Designing a minibinder against a Polyangium STAS/SEC14 domain protein

The target is a STAS/SEC14 domain-containing protein from Polyangium, and the sequence used here may be a single domain of it.

Target sequence: MQHDTPHIVAIGPAHRLTFEPPDLVVLSWNGEVEPEHMRAFYDVLADVSGGRQLLVLLDMTRTIEPGSKTRKMAVEDPRTQLMGALALVNASFRMRVIVTMMDKAVSIFRGQTRRTTCFDDERAAREWLATQRPHLSRIDLASAS

Starting binder sequence: QSEEEEDEFDKYWDLMDEVADVAEKIYKKFKKMNDKEIQGKLEKALMELVDAAMERFAEEMFQ

Predicted complex (target, then binder):
Amino acid sequence: MQHDTPHIVAIGPAHRLTFEPPDLVVLSWNGEVEPEHMRAFYDVLADVSGGRQLLVLLDMTRTIEPGSKTRKMAVEDPRTQLMGALALVNASFRMRVIVTMMDKAVSIFRGQTRRTTCFDDERAAREWLATQRPHLSRIDLASAS
Amino acid sequence: QSEEEEDEFDKYWDLMDEVADVAEKIYKKFKKMNDKEIQGKLEKALMELVDAAMERFAEEMFQ
Repeated sequence: MQHDTPHIVAIGPAHRLTFEPPDLVVLSWNGEVEPEHMRAFYDVLADVSGGRQLLVLLDMTRTIEPGSKTRKMAVEDPRTQLMGALALVNASFRMRVIVTMMDKAVSIFRGQTRRTTCFDDERAAREWLATQRPHLSRIDLASAS
Repeated sequence: QSEEEEDEFDKYWDLMDEVADVAEKIYKKFKKMNDKEIQGKLEKALMELVDAAMERFAEEMFQ
């Protein structure tokens, strides 16, 4: 995948991902997120990363809380490590608690502390993510092959 | 055997749902307060408490 070209990726019938080179992924979870949608999201992350972590903005305005199977897959897939910084926009308080607990599980499974922050405004989220860019590291998933 | 290991994961995710449910009930009571500064501080404190409690629990379950 060419890292220089912004593009839009559909995930399932309702979700939308926009890649903004070189390292920003903006994802709208619209409705329920199934395990296959999360897997497709991780496929895109791996495709655009070029071996480095990414900045991820999740627009959760219309998100239905993911079920336990989707949450488990999201934590256990090693590609979760590609999210170096994660901004949640318009997440409900309940979703903020759930993501916090998922971050703890990721930290234990992967030994990696991901920085996650919640915002009520996309502009603020983008500004914060830009401050996180210097902390992105290289991730070598090729050893799994 | 492998089904028993999945049961431990299910217990963690069930606990996650219970913690989120309680935290949401408390949050809704804070949200009814008519003082945005105090409400903000209480929300931050609640999230810090959730974070600290679950950090220790996750370490014990997933060592």

The site is mostly helical. The target offers a run of nonpolar side chains, F93, V97, M101, A105, I108 and F109, along with the positively charged R71, K72, R94, R96 and K104. The binder, 63 residues long, meets it with two helices. The first reaches from target F109 past R71 to F93, and the second runs back past K104 to I108.

All structures and binding effects described here come from computation, not experiment. Each design mutates the parent, the best binder so far. Mutations are always in the binder, and every residue numbered 65 or above belongs to the target.

The first design carries M16Q, and computed binding goes up. In the first helix, methionine lies against target R71, M101 and M102. Glutamine keeps the M101 contact and hydrogen-bonds to R71, while the backbone of binder W13 also gains a hydrogen bond to that arginine. An amide probably suits this border between charged and nonpolar surface. The mutation is kept.

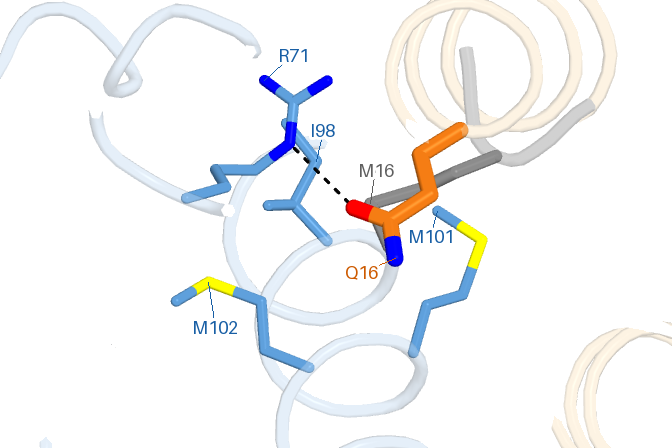
M16Q beside target R71, M101 and M102, with the old side chain gray, the new one orange and target residues blue. Here and below, any dashes link polar atoms that lie close in one sampled model; the discussion ignores those that don't recur across predictions.

M47I, in the second helix, comes out ahead in the prediction and joins the parent. Both side chains touch target F93, R96 and V97, so the contacts do not explain the gain. One possibility is that the less flexible isoleucine loses less freedom on binding.

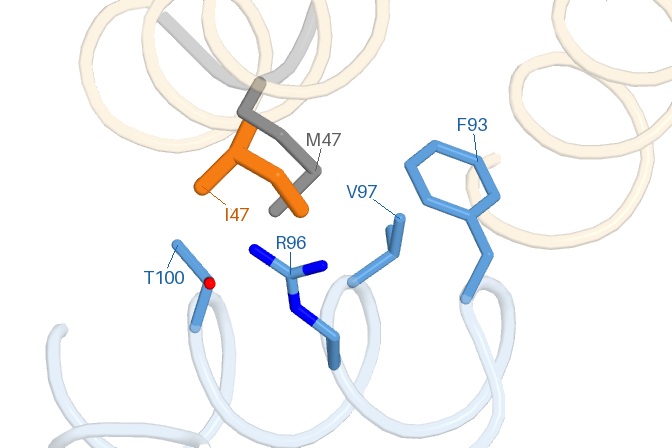
M47I with target F93, R96, V97 and T100.

E43A leaves computed binding about the same. Alanine still touches target F93 but gives up the glutamate's salt bridge to R96, and binder I47 loses contact with V97. The bridge seems to contribute little, as is common when water competes for both charges. The parent keeps E43.

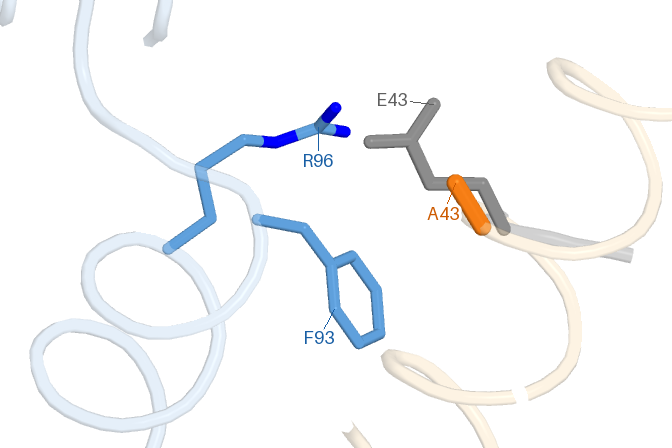
E43A next to target F93 and R96.

The next design combines W13I, Y27H and D51A, and it comes out far ahead in the prediction. Isoleucine retains the tryptophan's contacts with target S68, R71 and K72 but no longer reaches V75 or A105, and binder F9 picks up V75. Histidine rests against F93 as tyrosine does. Alanine at 51 drops a salt bridge to K104 and only grazes that lysine and T100. Smaller side chains may let the helices settle more comfortably, but no single mutation can be credited. All three are carried forward.

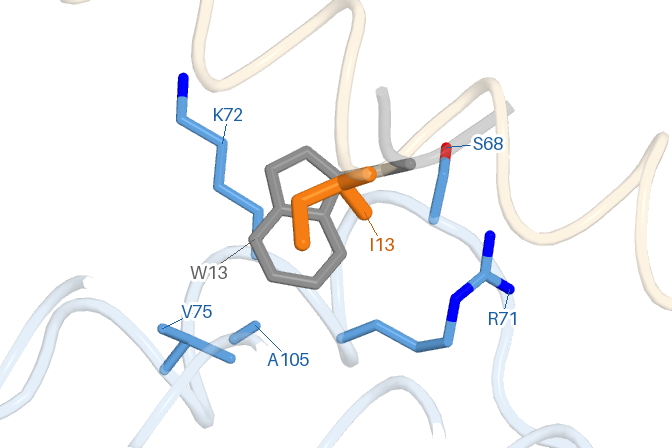
W13I among target S68, R71, K72, V75 and A105.

Together, Q1M, F9L, E24M and E55Q are expected to help, and this design becomes the parent. Position 1, previously without a steady partner, reaches target E76 and F109. Leucine at 9 keeps the phenylalanine's neighbors, K72, V75, E76 and F109. M24 loses a salt bridge to R94 but lies along both R94 and F93, and Q55 replaces a salt bridge to K104 with a hydrogen bond. The individual effects cannot be separated, though neither bridge appears essential.

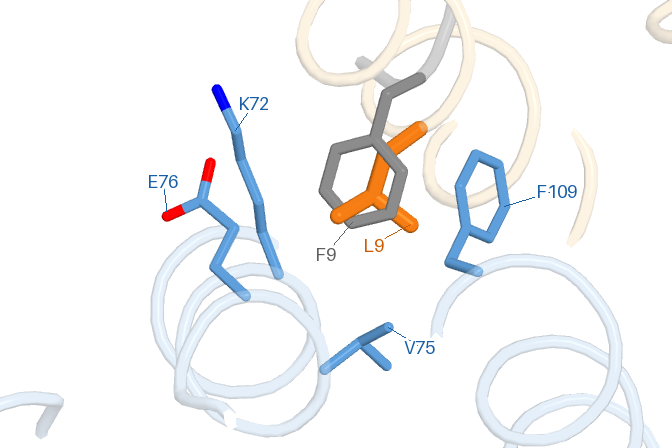
F9L with target K72, V75, E76 and F109.

With I47K, computed binding goes down sharply. Isoleucine in this parent touches target F93, R96 and T100. Lysine keeps the first two but brings its positive charge close to that of R96. Repulsion, along with the cost of putting a charge on a largely nonpolar patch, is the likely cause. The mutation is dropped.

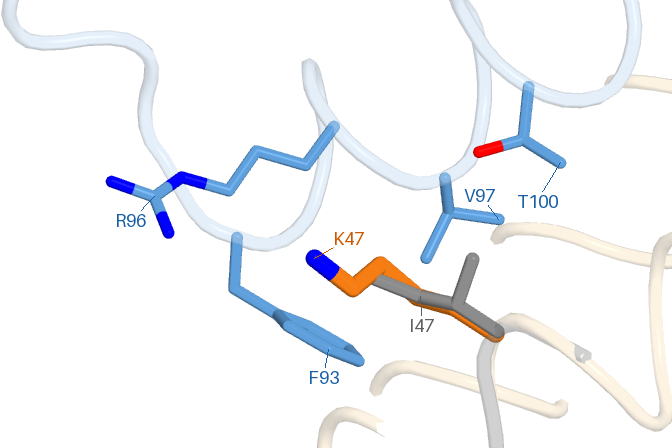
I47K beside target F93, R96, V97 and T100.

Q55M makes little difference to the prediction. Methionine trades the hydrogen bond to target K104 for contact with I108, while still lying along the lysine. Meanwhile binder F62 loses I108 and M1 loses E76, so gains and losses may cancel. Q55 stays.

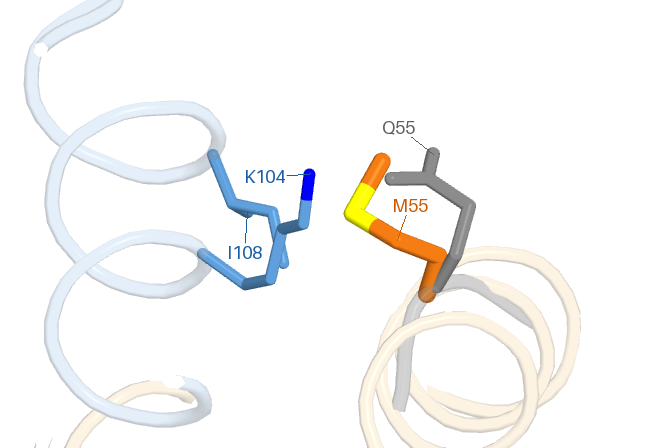
Q55M near target K104 and I108.

I13V comes out level with the parent in the prediction and is not adopted. Valine meets the same target residues, S68, R71 and K72, and the backbone hydrogen bond to R71 survives. The extra carbon of isoleucine apparently adds little.

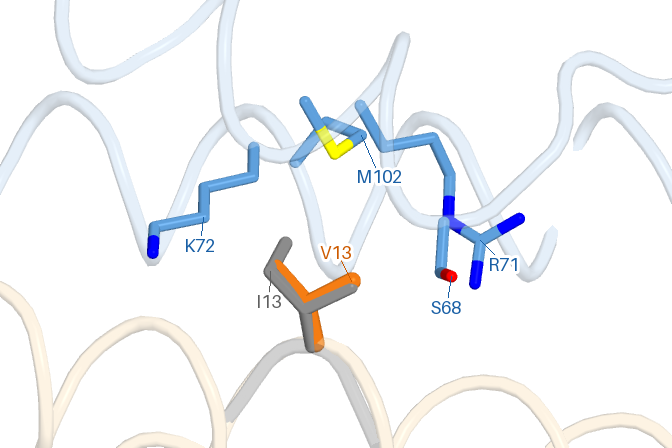
I13V with target S68, R71, K72 and M102.

A design with H27A, E43T and F62I comes out behind in the prediction. Positions 27 and 43 still touch target F93, and 62 still touches I108 and F109, but the salt bridge to R96 disappears, as does the contact between binder V50 and target V97. Since E43A loses that bridge without a predicted penalty, removing the rings at 27 and 62 may matter more, although this design cannot show it. The parent is unchanged.

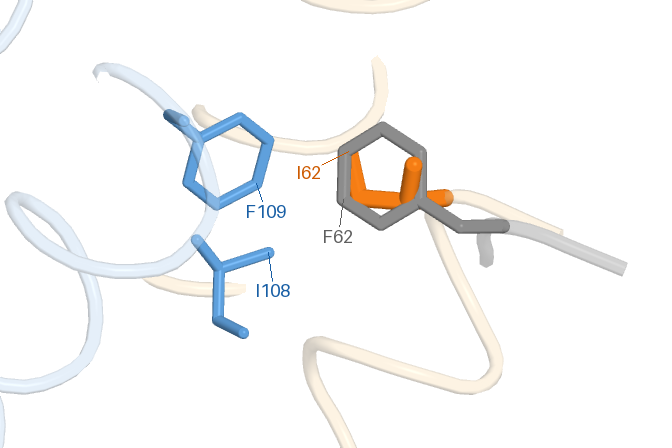
F62I beside target I108 and F109.

Combining L9V, Y12F and E43S has no clear effect on computed binding. Valine falls short of target V75 and E76, and serine forms no bridge to R96. Phenylalanine lacks the hydroxyl that bonds tyrosine to the backbone of target M101, but it gains contact with I108. That may offset the losses, or the lost contacts may be worth little. None of the three is kept.

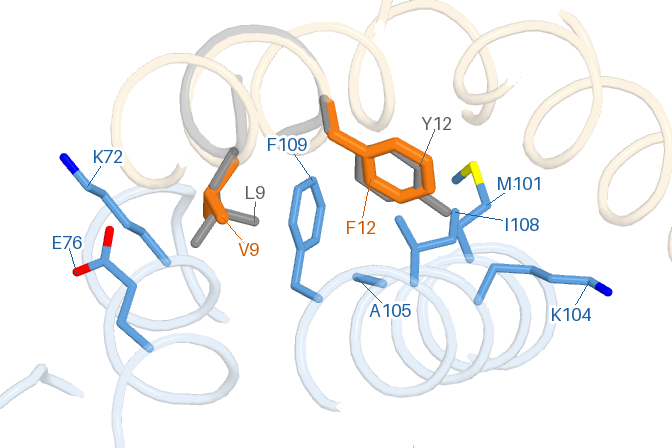
Y12F and L9V with target K72, E76, M101, A105, I108 and F109.

When E5D, E8I, I47L and F62R are made together, computed binding goes up. D5 makes fuller contact with target F109 than the glutamate does, and I8 offers that ring a nonpolar neighbor in place of an acid. Leucine at 47 stays against F93 and R96 and exchanges T100 for V97. R62 gives up the phenylalanine's packing against I108 and F109 and hydrogen-bonds to the I108 backbone. Binder Y12 also gains a hydrogen bond to the backbone of A105. Any of these may contribute, and all four mutations enter the parent.

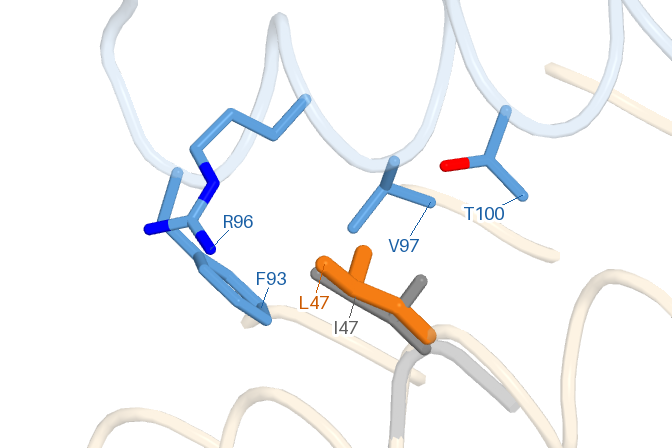
I47L among target F93, R96, V97 and T100.

I26E, L42K and A53T leave the prediction essentially where it is. None of these positions has a lasting contact with the target before or after, which probably explains the indifference. They are not carried forward.

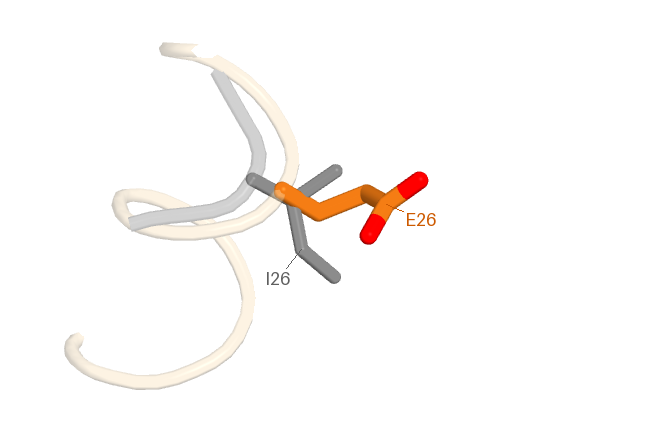
I26E, with no target residue near enough to be drawn.

I13R is expected to hurt binding. Arginine forms a salt bridge with target E76, but it sits near the like charge of K72 and loses both the S68 contact and the backbone hydrogen bond to R71. Binder L9 and D10 also come away from K72. The new bridge seems not to pay for this disturbance, and I13 remains.

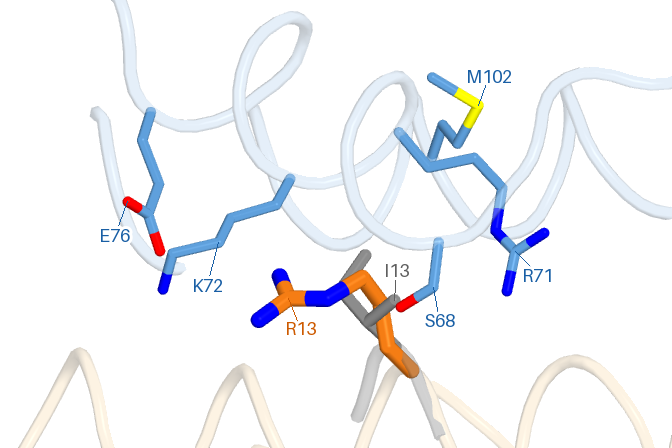
I13R with target S68, R71, K72 and E76.

The combination of D5W, E43I, L47Q and M54L falls far behind in the prediction and is discarded. Glutamine at 47 hydrogen-bonds to the backbone of target V97 but leaves F93 and R96. I43 loses the R96 bridge, and binder L46 loses F93. Position 54 shifts from M101 to I108, while W5 adds I108 to its F109 contact. The second helix appears to lose its seating, plausibly in part because position 47 turns polar, though the cause is not isolated.

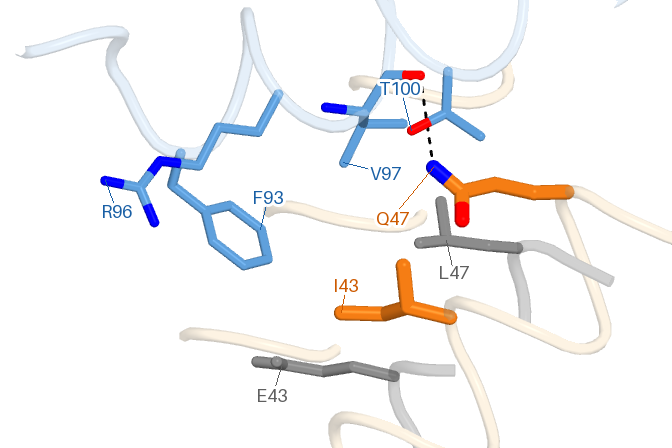
L47Q and E43I with target F93, R96, V97 and T100, the old binder overlaid on the new pose.

With L9I, I13T and L47A, computed binding goes down steeply. I9 loses target K72, whereas T13 keeps the isoleucine's contacts. Alanine at 47 no longer reaches F93, R96 or V97 and merely brushes T100. That gap is a reasonable suspect, but binder Y12 also loses F109 and its hydrogen bond to A105, so the damage may be shared. The parent stands.

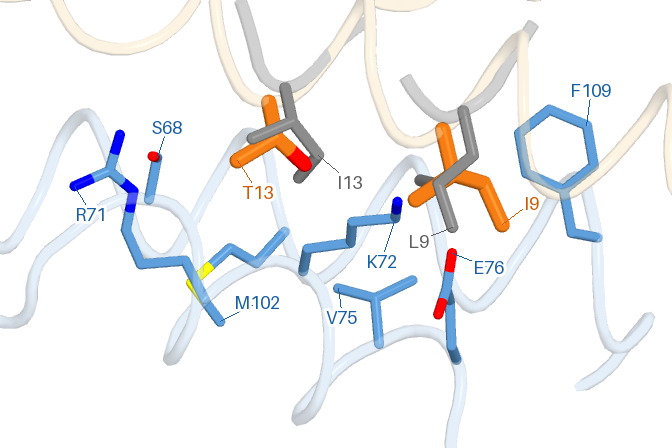
I13T and L9I beside target S68, R71, K72, V75, E76 and F109.

A20L is expected neither to help nor to hurt. Alanine only skims the target, while leucine sits against R94, V97 and I98. However, binder D21 loses its salt bridge to R94 and Y12 loses its packing against M101, so filling this space may cost as much as it earns. A20 is retained.

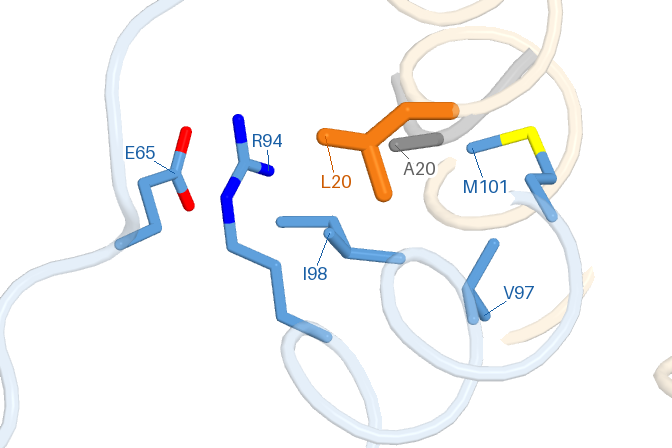
A20L with target R94, V97, I98 and M101.

F30I leaves computed binding much as it is and is not kept. Neither side chain has a steady partner on the target. The salt bridge from binder E43 to target R96 lapses, again with no evident cost.

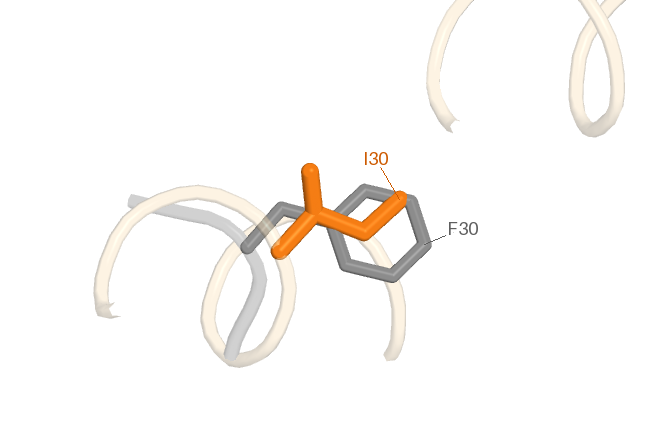
F30I, with no target residue close enough to show.

The best design overall is the one formed by adding E5D, E8I, I47L and F62R. It comes out far ahead of the starting binder in the prediction, with a confidently modelled interface. Relative to the start, it carries Q1M, E5D, E8I, F9L, W13I, M16Q, E24M, Y27H, M47L, D51A, E55Q and F62R.

Final binder sequence: MSEEDEDILDKYIDLQDEVADVAMKIHKKFKKMNDKEIQGKLEKALLELVAAAMQRFAEEMRQ

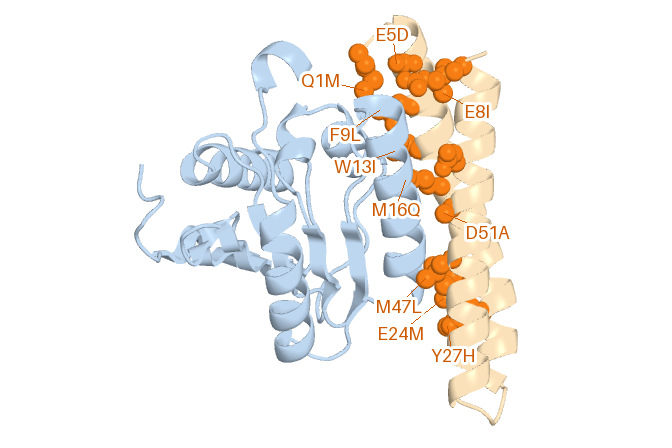
The final complex, with the target pale blue, the binder pale orange and side chains that differ from the start as orange spheres.

The predictions favor a binder that covers the target's nonpolar run and places hydrogen-bonding groups along its borders. The clearest preference is at binder position 47, for isoleucine or leucine facing target F93, R96 and V97. Lysine there is strongly disfavored, and glutamine and alanine both occur in designs that fall far behind. Position 16 favors glutamine over methionine, touching target M101 while bonding to R71. Position 13 suits a compact branched residue, isoleucine or valine, against S68, R71 and K72.

Other preferences rest on grouped mutations or modelled contacts and are less certain. Binder M24, H27 and L46 surround target F93, while V19, V50 and M54 cover M101. Binder I8, L9 and an aromatic residue at 12 gather around F109, position 51 can be small and uncharged, and R62 bonds to the I108 backbone.

Although the site is rich in positive charge, the predictions do not require acids at binder positions 24, 43, 51 or 55, and extra bulk at 20 brings no clear gain. They favor keeping positive charge away from positions 13 and 47, beside target K72 and R96, and avoiding a small or polar side chain at 47.